# Mutations in a minibinder against a Rhodococcus pyridoxamine 5'-phosphate oxidase family protein

The target was a pyridoxamine 5'-phosphate oxidase family protein from Rhodococcus.

Target sequence: MVKDNVRSLHSLLSCVETVMLTTIDDHYWLISRPMMLQIDTDLQSQGILHLFAPARSRAITHIAARAAVNVSFASLTRSVSLSGTADFTTDRATVERAWHDRLDPWFPHGAAQVALIEVTIDEARLWNSPDAVAETRWHVG

Starting binder sequence: MTIIEAVAAIASYDPEKQTPEEKAAELKRNYDGKATREDLERAYNIGLFHLNYAQEQGDEKMQAVVRGFLAWVEELLAAQ

Predicted structure:
């Protein structure tokens, strides 16, 4: 069962403030940018990662055209690569339900100008040191 | 104010109340002077998030605030 790997992912990501989101542009280039990471119960229960981006951003434009994405983080002691598919919504009720006051310090206009991105994780790869150097890989869902 | 609190305070910048230079001075004035190298690196990465966000919004004044913050963190890192 991959439940222990999901718990390890949750634990690893709970200490991470920023990640790189990679999207595919209209020239099939892979484009990355820093994103604030939000962890909630949907990661463990559904393999869904939530991110917030300006609704009028290139990330949203790219995802609207091509859903395949990657979310990554790398440090001296641990790294993660999350491959998956993204969707987004600008529906105000949905965004506000997902919004947490802890996000206010990171978003100068609050919830009003953002889209909620949902990344359904298809594959997670973790490199976690010093206790375990071996790659952990699983299919989610 | 810690360096992490300073980078978080960038989101509260109001261009109708302050210039970017005034905001930068406020952050420096309120900083407690105690960041570890790890804290400085974390704040820098969060600053890069703010910079990308401001660039995607076309917010030139916020970009100036963030670039000043990043330059300041670079100075603090060099002084380690």
């Amino acid at each position: 069962m991959v439940k222990d790997n999901v718990r390890s992912l949750h634990s690893l990501l709970s200490c991470v403030e920023t990640v790189m989101l990679t999207t595919i542009d209209d020239h099939y280039w892979l484009i990355s940018r820093p994103m604030m990471l939000q962890i909630d119960t949907d990661l463990q229960s559904q393999g869904i990662l939530h991110l917030f981006a300006p609704a009028r951003s290139r990330a949203i434009t790219h995802i609207a055209a091509r859903a395949a994405v990657n979310v990554s983080f790398a440090s001296l002691t641990r790294s993660v690569s999350l491959s998956g598919t993204a969707d987004f919504t600008t529906d105000r009720a949905t965004v506000e339900r997902a919004w947490h006051d802890r996000l206010d310090p990171w978003f100068p206009h609050g919830a009003a100008q953002v889209a909620l991105i949902e990344v359904t994780i298809d594959e997670a790869r973790l490199w976690n040191s010093p206790d375990a150097v071996a790659e952990t890989r699983w299919h989610v869902g | 104010m810690t360096i992490i609190e300073a980078v978080a305070a960038i989101a509260s910048y109001d261009p109708e109340k302050q210039t970017p230079e005034e905001k930068a001075a406020e952050l420096k004035r309120n900083y407690d002077g105690k960041a570890t190298r790890e804290d400085l690196e974390r704040a820098y990465n969060i600053g890069l998030f703010h910079l990308n966000y401001a660039q995607e919004q076309g917010d030139e004044k916020m970009q100036a605030v963030v670039r000043g913050f990043l330059a300041w963190v670079e100075e603090l890192l060099a002084a380690q």

All structures and outcomes were computational predictions, untested by experiment.

## Round 1: Phe49 to Glu, Tyr53 to Asn, Glu56 to Val

All three mutations lay in the binder's helix 3. Phe49 had rested against the target's Met35, Met36, Trp106 and Phe107, and Tyr53 against its Pro54, Phe107 and Pro108, while Glu56 formed a salt bridge with its Arg58.

Binding was expected to be far weaker than the starting design's. No reliable pose emerged, plausibly because two aromatic rings and a charge pair disappeared together.

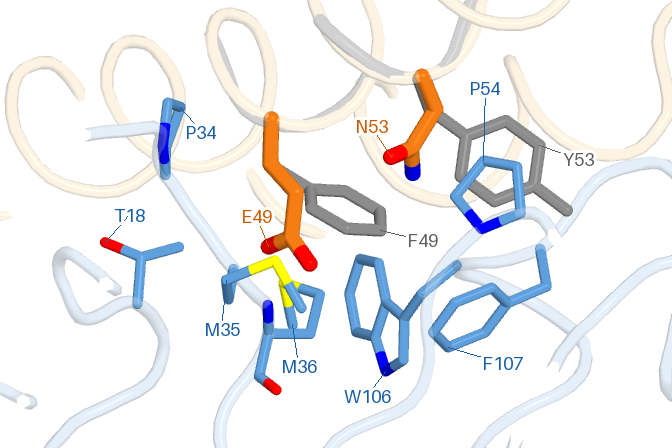
Phe49 to Glu and Tyr53 to Asn overlaid on the earlier pose, with old side chains gray, new ones orange and target residues, including Met35, Trp106 and Phe107, blue. The close-ups each come from a single predicted structure, whose polar contacts are dashed; the text goes by what most predictions agree on, which may be fewer bonds.

## Round 2: Arg42 to Thr, Glu56 to Phe

In helix 3, binder Arg42 and Glu56 had formed salt bridges with target Glu17 and Arg58, respectively. The computed verdict was a large loss. The binder could not be placed with confidence, suggesting that at least one of the original side chains mattered.

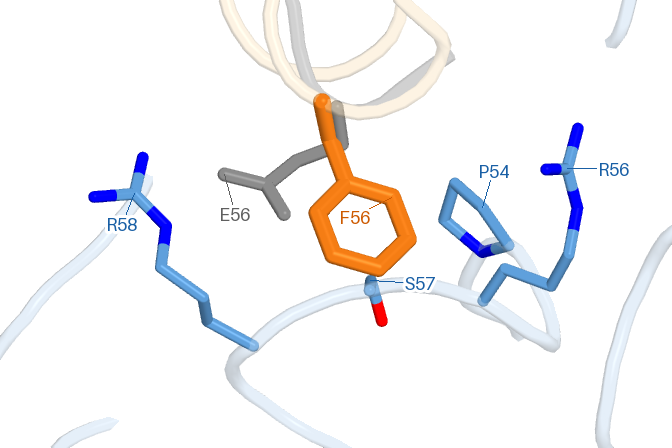
Glu56 to Phe overlaid on the earlier pose, beside target Ser57 and Arg58.

## Round 3: Glu16 to Asn, Lys23 to Phe, Glu56 to Asp

Binder Glu16, in a loop, and Lys23, in helix 2, had no consistent partners, whereas Glu56 touched target Ser57 and Arg58. The combination was predicted to enhance affinity and became the running best.

Asp56 kept the salt bridge, and the other two positions stayed off the interface. The pose shifted, bringing binder Ile4 onto target Pro105 and giving binder Ala11 a backbone hydrogen bond to target His109, while binder Ala8 and His50 eased away from target Trp106. The shorter acid may have encouraged this shift, but it was not tested alone.

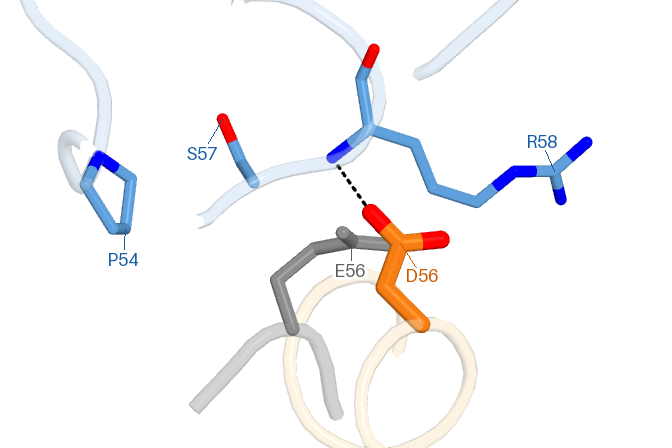
Glu56 to Asp, with target Pro54, Ser57 and Arg58.

## Round 4: Ala11 to Leu, Phe49 to Gln, Asp56 to Ala

Binder Ala11, in helix 1, had met the target's Pro108 and His109, Phe49 its hydrophobic patch around Phe107, and Asp56 its Arg58. With these mutations the modelled complex weakened greatly. Its pose was uncertain, and crowding, lost packing or lost charge could each have contributed.

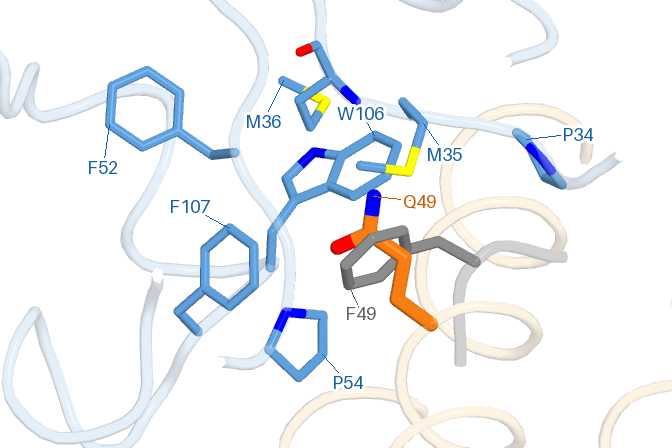
Phe49 to Gln, among target Met35, Pro54, Trp106 and Phe107.

## Round 5: Ala8 to Gly, Phe49 to Leu

Binder Ala8, in helix 1, had touched the target's Pro105, and Phe49 its Met35, Pro54, Trp106 and Phe107. Expected binding fell far below that of the running best, with no dependable pose. Leucine may have filled the patch less well than a ring, or glycine may have loosened the helix.

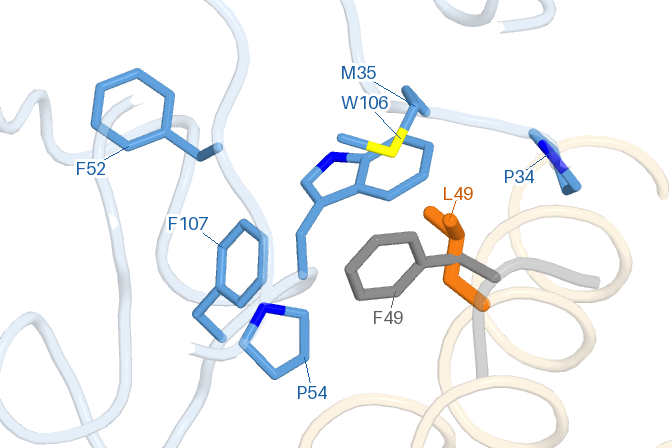
Phe49 to Leu, among target Met35, Trp106 and Phe107.

## Round 6: Asp56 to Asn

Binder Asp56, paired with target Arg58, was exchanged for its neutral amide. The predicted verdict was a large loss, and the binder found no secure placement. Because asparagine is nearly the same size, the negative charge was probably what mattered.

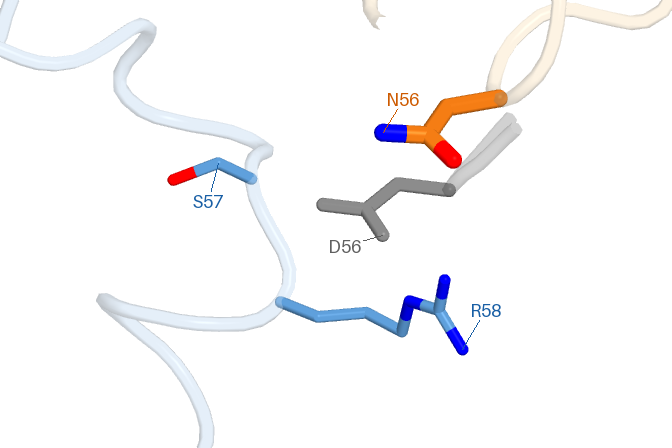
Asp56 to Asn, beside target Ser57 and Arg58.

## Round 7: His50 to Tyr

Binder His50, in helix 3, had only grazed target Pro105 and Trp106. The mutation was computed to be affinity-enhancing and was carried forward.

Tyr50 lay against target Trp106 and Pro108 and hydrogen-bonded to the backbone of target Pro105, while binder Asn45 gained a hydrogen bond to target Thr18. The longer, hydroxyl-bearing side chain apparently spanned a gap that histidine had left.

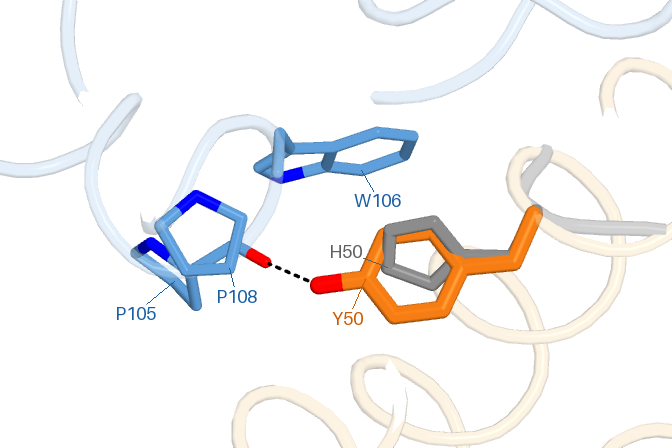
His50 to Tyr, with target Pro105, Trp106 and Pro108.

## Round 8: Ile46 to Gly, Leu48 to Tyr

In helix 3, binder Ile46 had covered the target's Pro105 and Trp106, and Leu48 had brushed its Pro34. Owing to this pair, the predicted complex weakened sharply and had no well-defined pose. Glycine removes packing and favors helices poorly, though the bulky tyrosine may also have interfered.

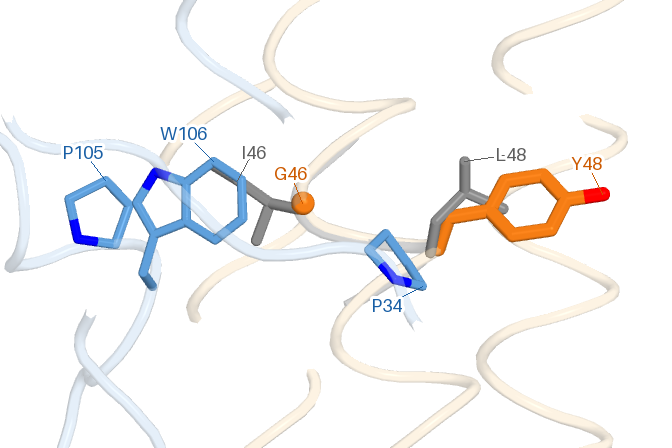
Ile46 to Gly and Leu48 to Tyr overlaid on the earlier pose, near target Pro34, Pro105 and Trp106.

## Round 9: Arg42 to Thr, Asp56 to Phe

Binder Arg42 had engaged the target's Glu17 and Arg102 backbone, and Asp56 its Arg58. Binding was expected to be much weaker than the running best's, and no trustworthy pose resulted. Given round 6, losing the acid could have sufficed, leaving threonine's effect unknown.

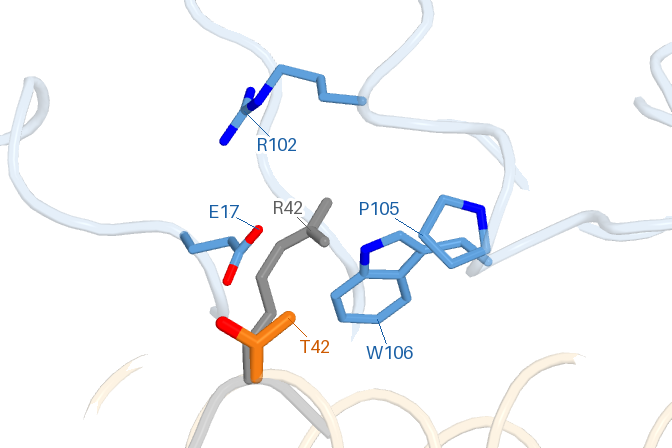
Arg42 to Thr overlaid on the earlier pose, near target Glu17 and Arg102.

## Round 10: Ala11 to Leu, Tyr50 to Arg

Binder Ala11 and Tyr50 had both held the target stretch from Pro105 to His109. The computed verdict was a loss. Leu11 still touched target Pro108 but lacked the hydrogen bond to His109. Arg50 bonded to the target backbone at Pro105 and Trp106 without reproducing the ring's packing. Either deficit could have been responsible.

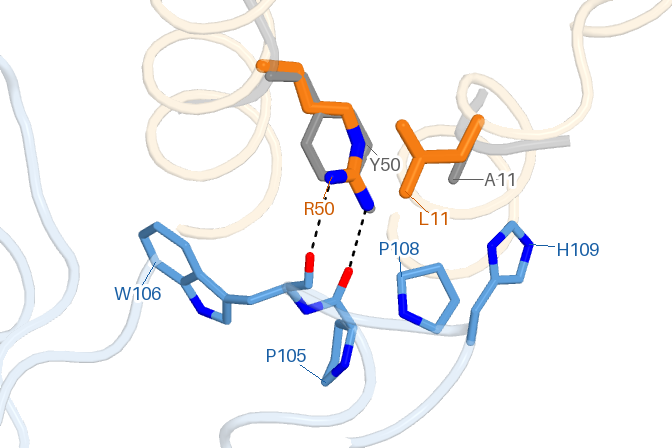
Tyr50 to Arg and Ala11 to Leu, with target Pro105, Trp106, Pro108 and His109.

## Round 11: Arg42 to Lys

Binder Arg42, the partner of target Glu17 and Arg102, was replaced by another positive residue. The mutation was predicted to be roughly affinity-neutral and was not kept. Lys42 still lay against Glu17, but the salt bridge and the bond to Arg102 vanished, as did binder Asn45's bond to target Thr18. These polar contacts therefore seemed to contribute little.

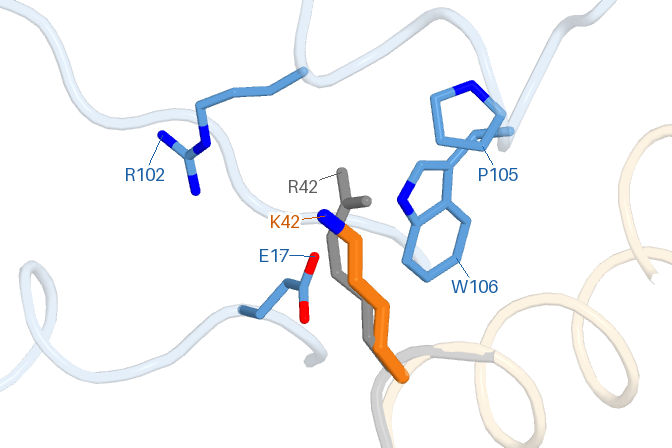
Arg42 to Lys, near target Glu17 and Arg102.

## Round 12: Leu48 to Gln, Asp56 to Asn

Binder Leu48 had skimmed the target's Pro34, while Asp56 paired with its Arg58. With both replaced, the modelled complex became far weaker and its arrangement doubtful. Asn56 alone had done the same, so little could be inferred about Gln48.

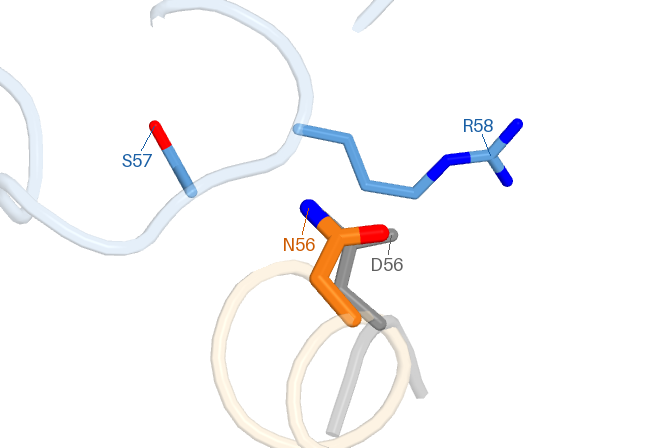
Asp56 to Asn, with target Ser57 and Arg58.

## Round 13: Ala8 to Gln

Binder Ala8 had sat against target Pro105 and Pro108. The variant was expected to bind more weakly than the running best. Gln8 retained only the Pro105 contact, suggesting that a methyl group fitted these prolines better than a long polar chain.

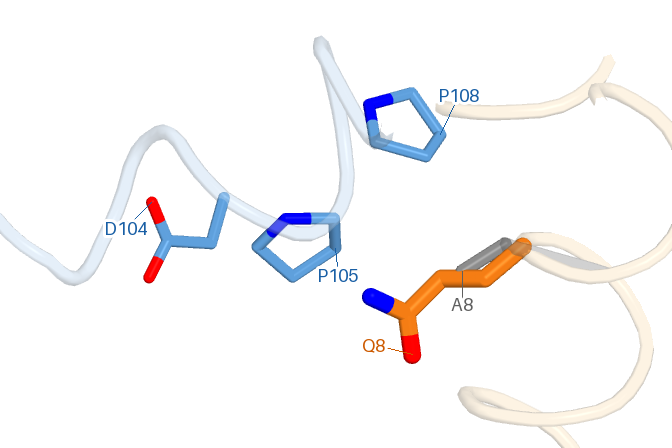
Ala8 to Gln, near target Asp104, Pro105 and Pro108.

## Round 14: Arg42 to Tyr, Tyr50 to Lys, Asp56 to Glu

Binder Arg42 and Asp56 had supplied the salt bridges, and Tyr50 had leaned on target Trp106 and Pro108. The predicted verdict was a loss.

Tyr42 touched target Glu17 and hydrogen-bonded to Trp106, but Lys50 hardly reached the target. Glu56 contacted target Arg58 without a salt bridge, and binder Glu38 approached the like-charged target Glu17. Poorer packing and electrostatics probably outweighed the new contacts.

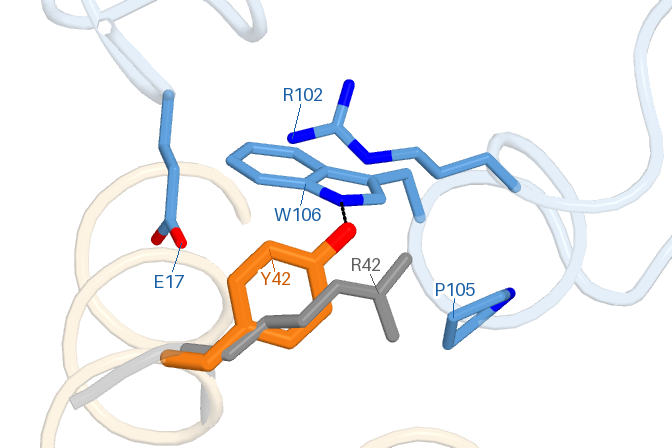
Arg42 to Tyr, with target Glu17, Arg102 and Trp106.

## Round 15: Ser12 to Asp, Tyr53 to His

Binder Ser12, in helix 1, had scarcely reached the target's His109, and Tyr53 had rested on its Pro54 and Ser57. The pair was predicted to enhance affinity and joined the running best.

Asp12 hydrogen-bonded to His109, while binder Ala11 lost its backbone bond to that residue. His53 kept only the Pro54 contact. The new side-chain bond was a plausible source of the gain, although neither mutation was isolated.

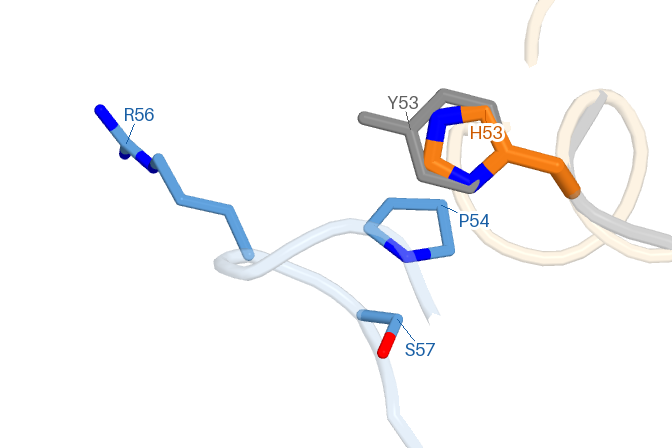
Tyr53 to His, beside target Pro54, Arg56 and Ser57.

## Round 16: Ile4 to Leu, Leu48 to Met

Binder Ile4, in helix 1, had pressed on the target's Pro105, and Leu48 had lightly touched its Pro34. Owing to these mutations, the computed complex weakened greatly. Met48 remained marginal, but binder Leu4 and Ala8 both lacked contact with Pro105. Isoleucine's branching may have helped seat this end of the helix.

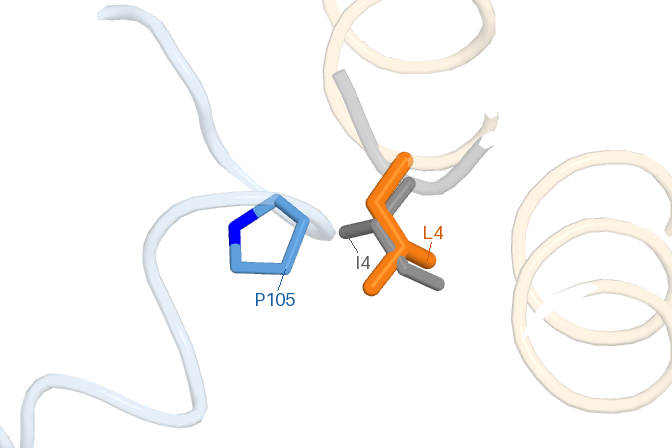
Ile4 to Leu, with target Pro105.

## Round 17: Ile46 to Val, Gln57 to Met

In helix 3, binder Ile46 had contacted the target's Pro105 and Trp106, and Gln57 had just reached its Arg56. Expected binding was far weaker than the running best's, with no convincing pose. Valine may have been too short, consistent with round 8, but an effect of Met57 could not be excluded.

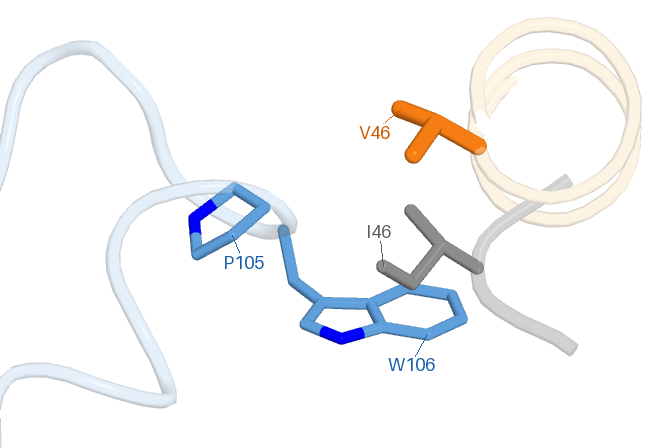
Ile46 to Val overlaid on the earlier pose, beside target Pro105 and Trp106.

## Round 18: Ile4 to Thr, Asp12 to Glu, Phe49 to Trp

Binder Ile4 had met the target's Pro105, Asp12 its His109, and Phe49 its Met35, Trp106 and Phe107. The computed verdict was a large loss.

Thr4 and Glu12 kept their partners and added others. Trp49 left Met35 and Trp106, reaching target Met36, Ala53, Pro54, Val114 and the Phe52 backbone. Binder Val7, Arg42 and Ala43 gained contact with Trp106, but binder Ala8 and Ile46 lost Pro105. The added contacts did not explain the result; disturbed packing around Pro105 was one possibility.

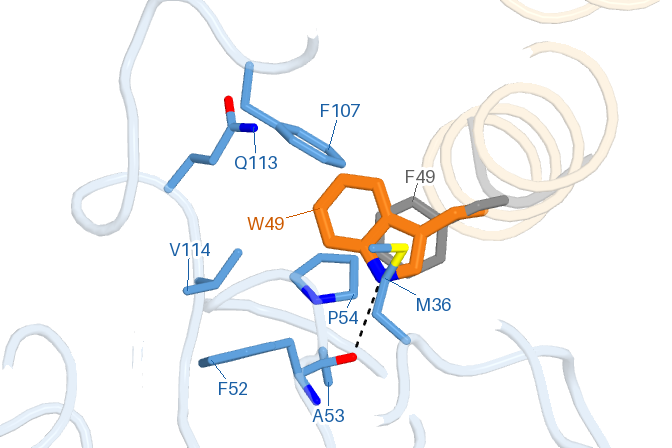
Phe49 to Trp, among target Met36, Phe52, Pro54 and Phe107.

## Round 19: Phe49 to Tyr

Binder Phe49, lying against target Met35, Trp106 and Phe107, gained a hydroxyl group. This was predicted to reduce affinity greatly. Tyr49 traded target Met35 for Pro54, and binder Tyr50 lost its packing against Trp106. The hydrophobic patch probably could not accept the hydroxyl without displacing the ring.

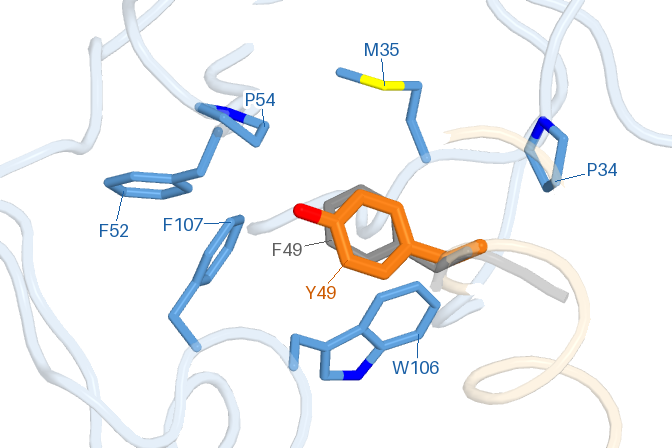
Phe49 to Tyr, among target Met35, Pro54, Trp106 and Phe107.

## The final design and the target's preferences

The best design came from round 15 and was predicted to bind far better than the start. It carried Ser12 to Asp, Glu16 to Asn, Lys23 to Phe, His50 to Tyr, Tyr53 to His and Glu56 to Asp, and its interface was modelled with confidence.

Final binder sequence: MTIIEAVAAIADYDPNKQTPEEFAAELKRNYDGKATREDLERAYNIGLFYLNHAQDQGDEKMQAVVRGFLAWVEELLAAQ

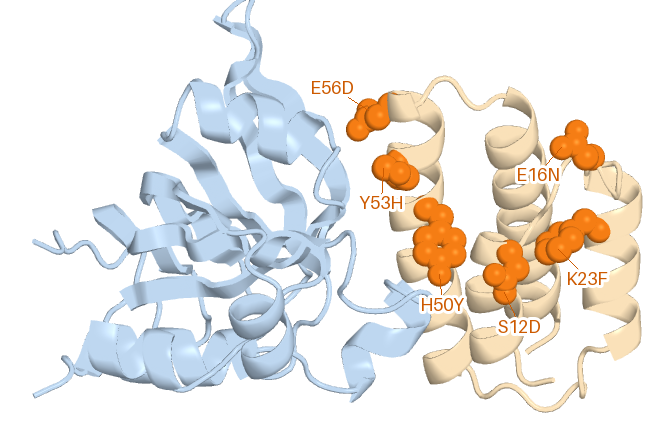
The final complex, with the target pale blue, the binder pale orange and side chains that differ from the start as orange spheres.

The predictions favored a hydrophobic center on binder helix 3, with Phe49 against the target's Met35, Trp106 and Phe107, Ile46 against its Pro105 and Trp106, and Tyr50 combining ring packing with a bond to its Pro105 backbone. They also favored an acid at position 56, aspartate in the best designs, opposite target Arg58. On helix 1, Ile4 and small residues at 8 and 11 suited the target's prolines. Asp12, facing target His109, was favored together with His53, facing target Pro54. Position 42 accepted arginine or lysine.

Single mutations gave the firmest predictions of what to avoid: neutralizing Asp56, adding a hydroxyl to Phe49, or placing a long polar chain at position 8. Combined mutations argued more tentatively against other replacements of Phe49, shortening Ile46, altering Ile4, enlarging Ala11, or exchanging Tyr50 for a basic residue.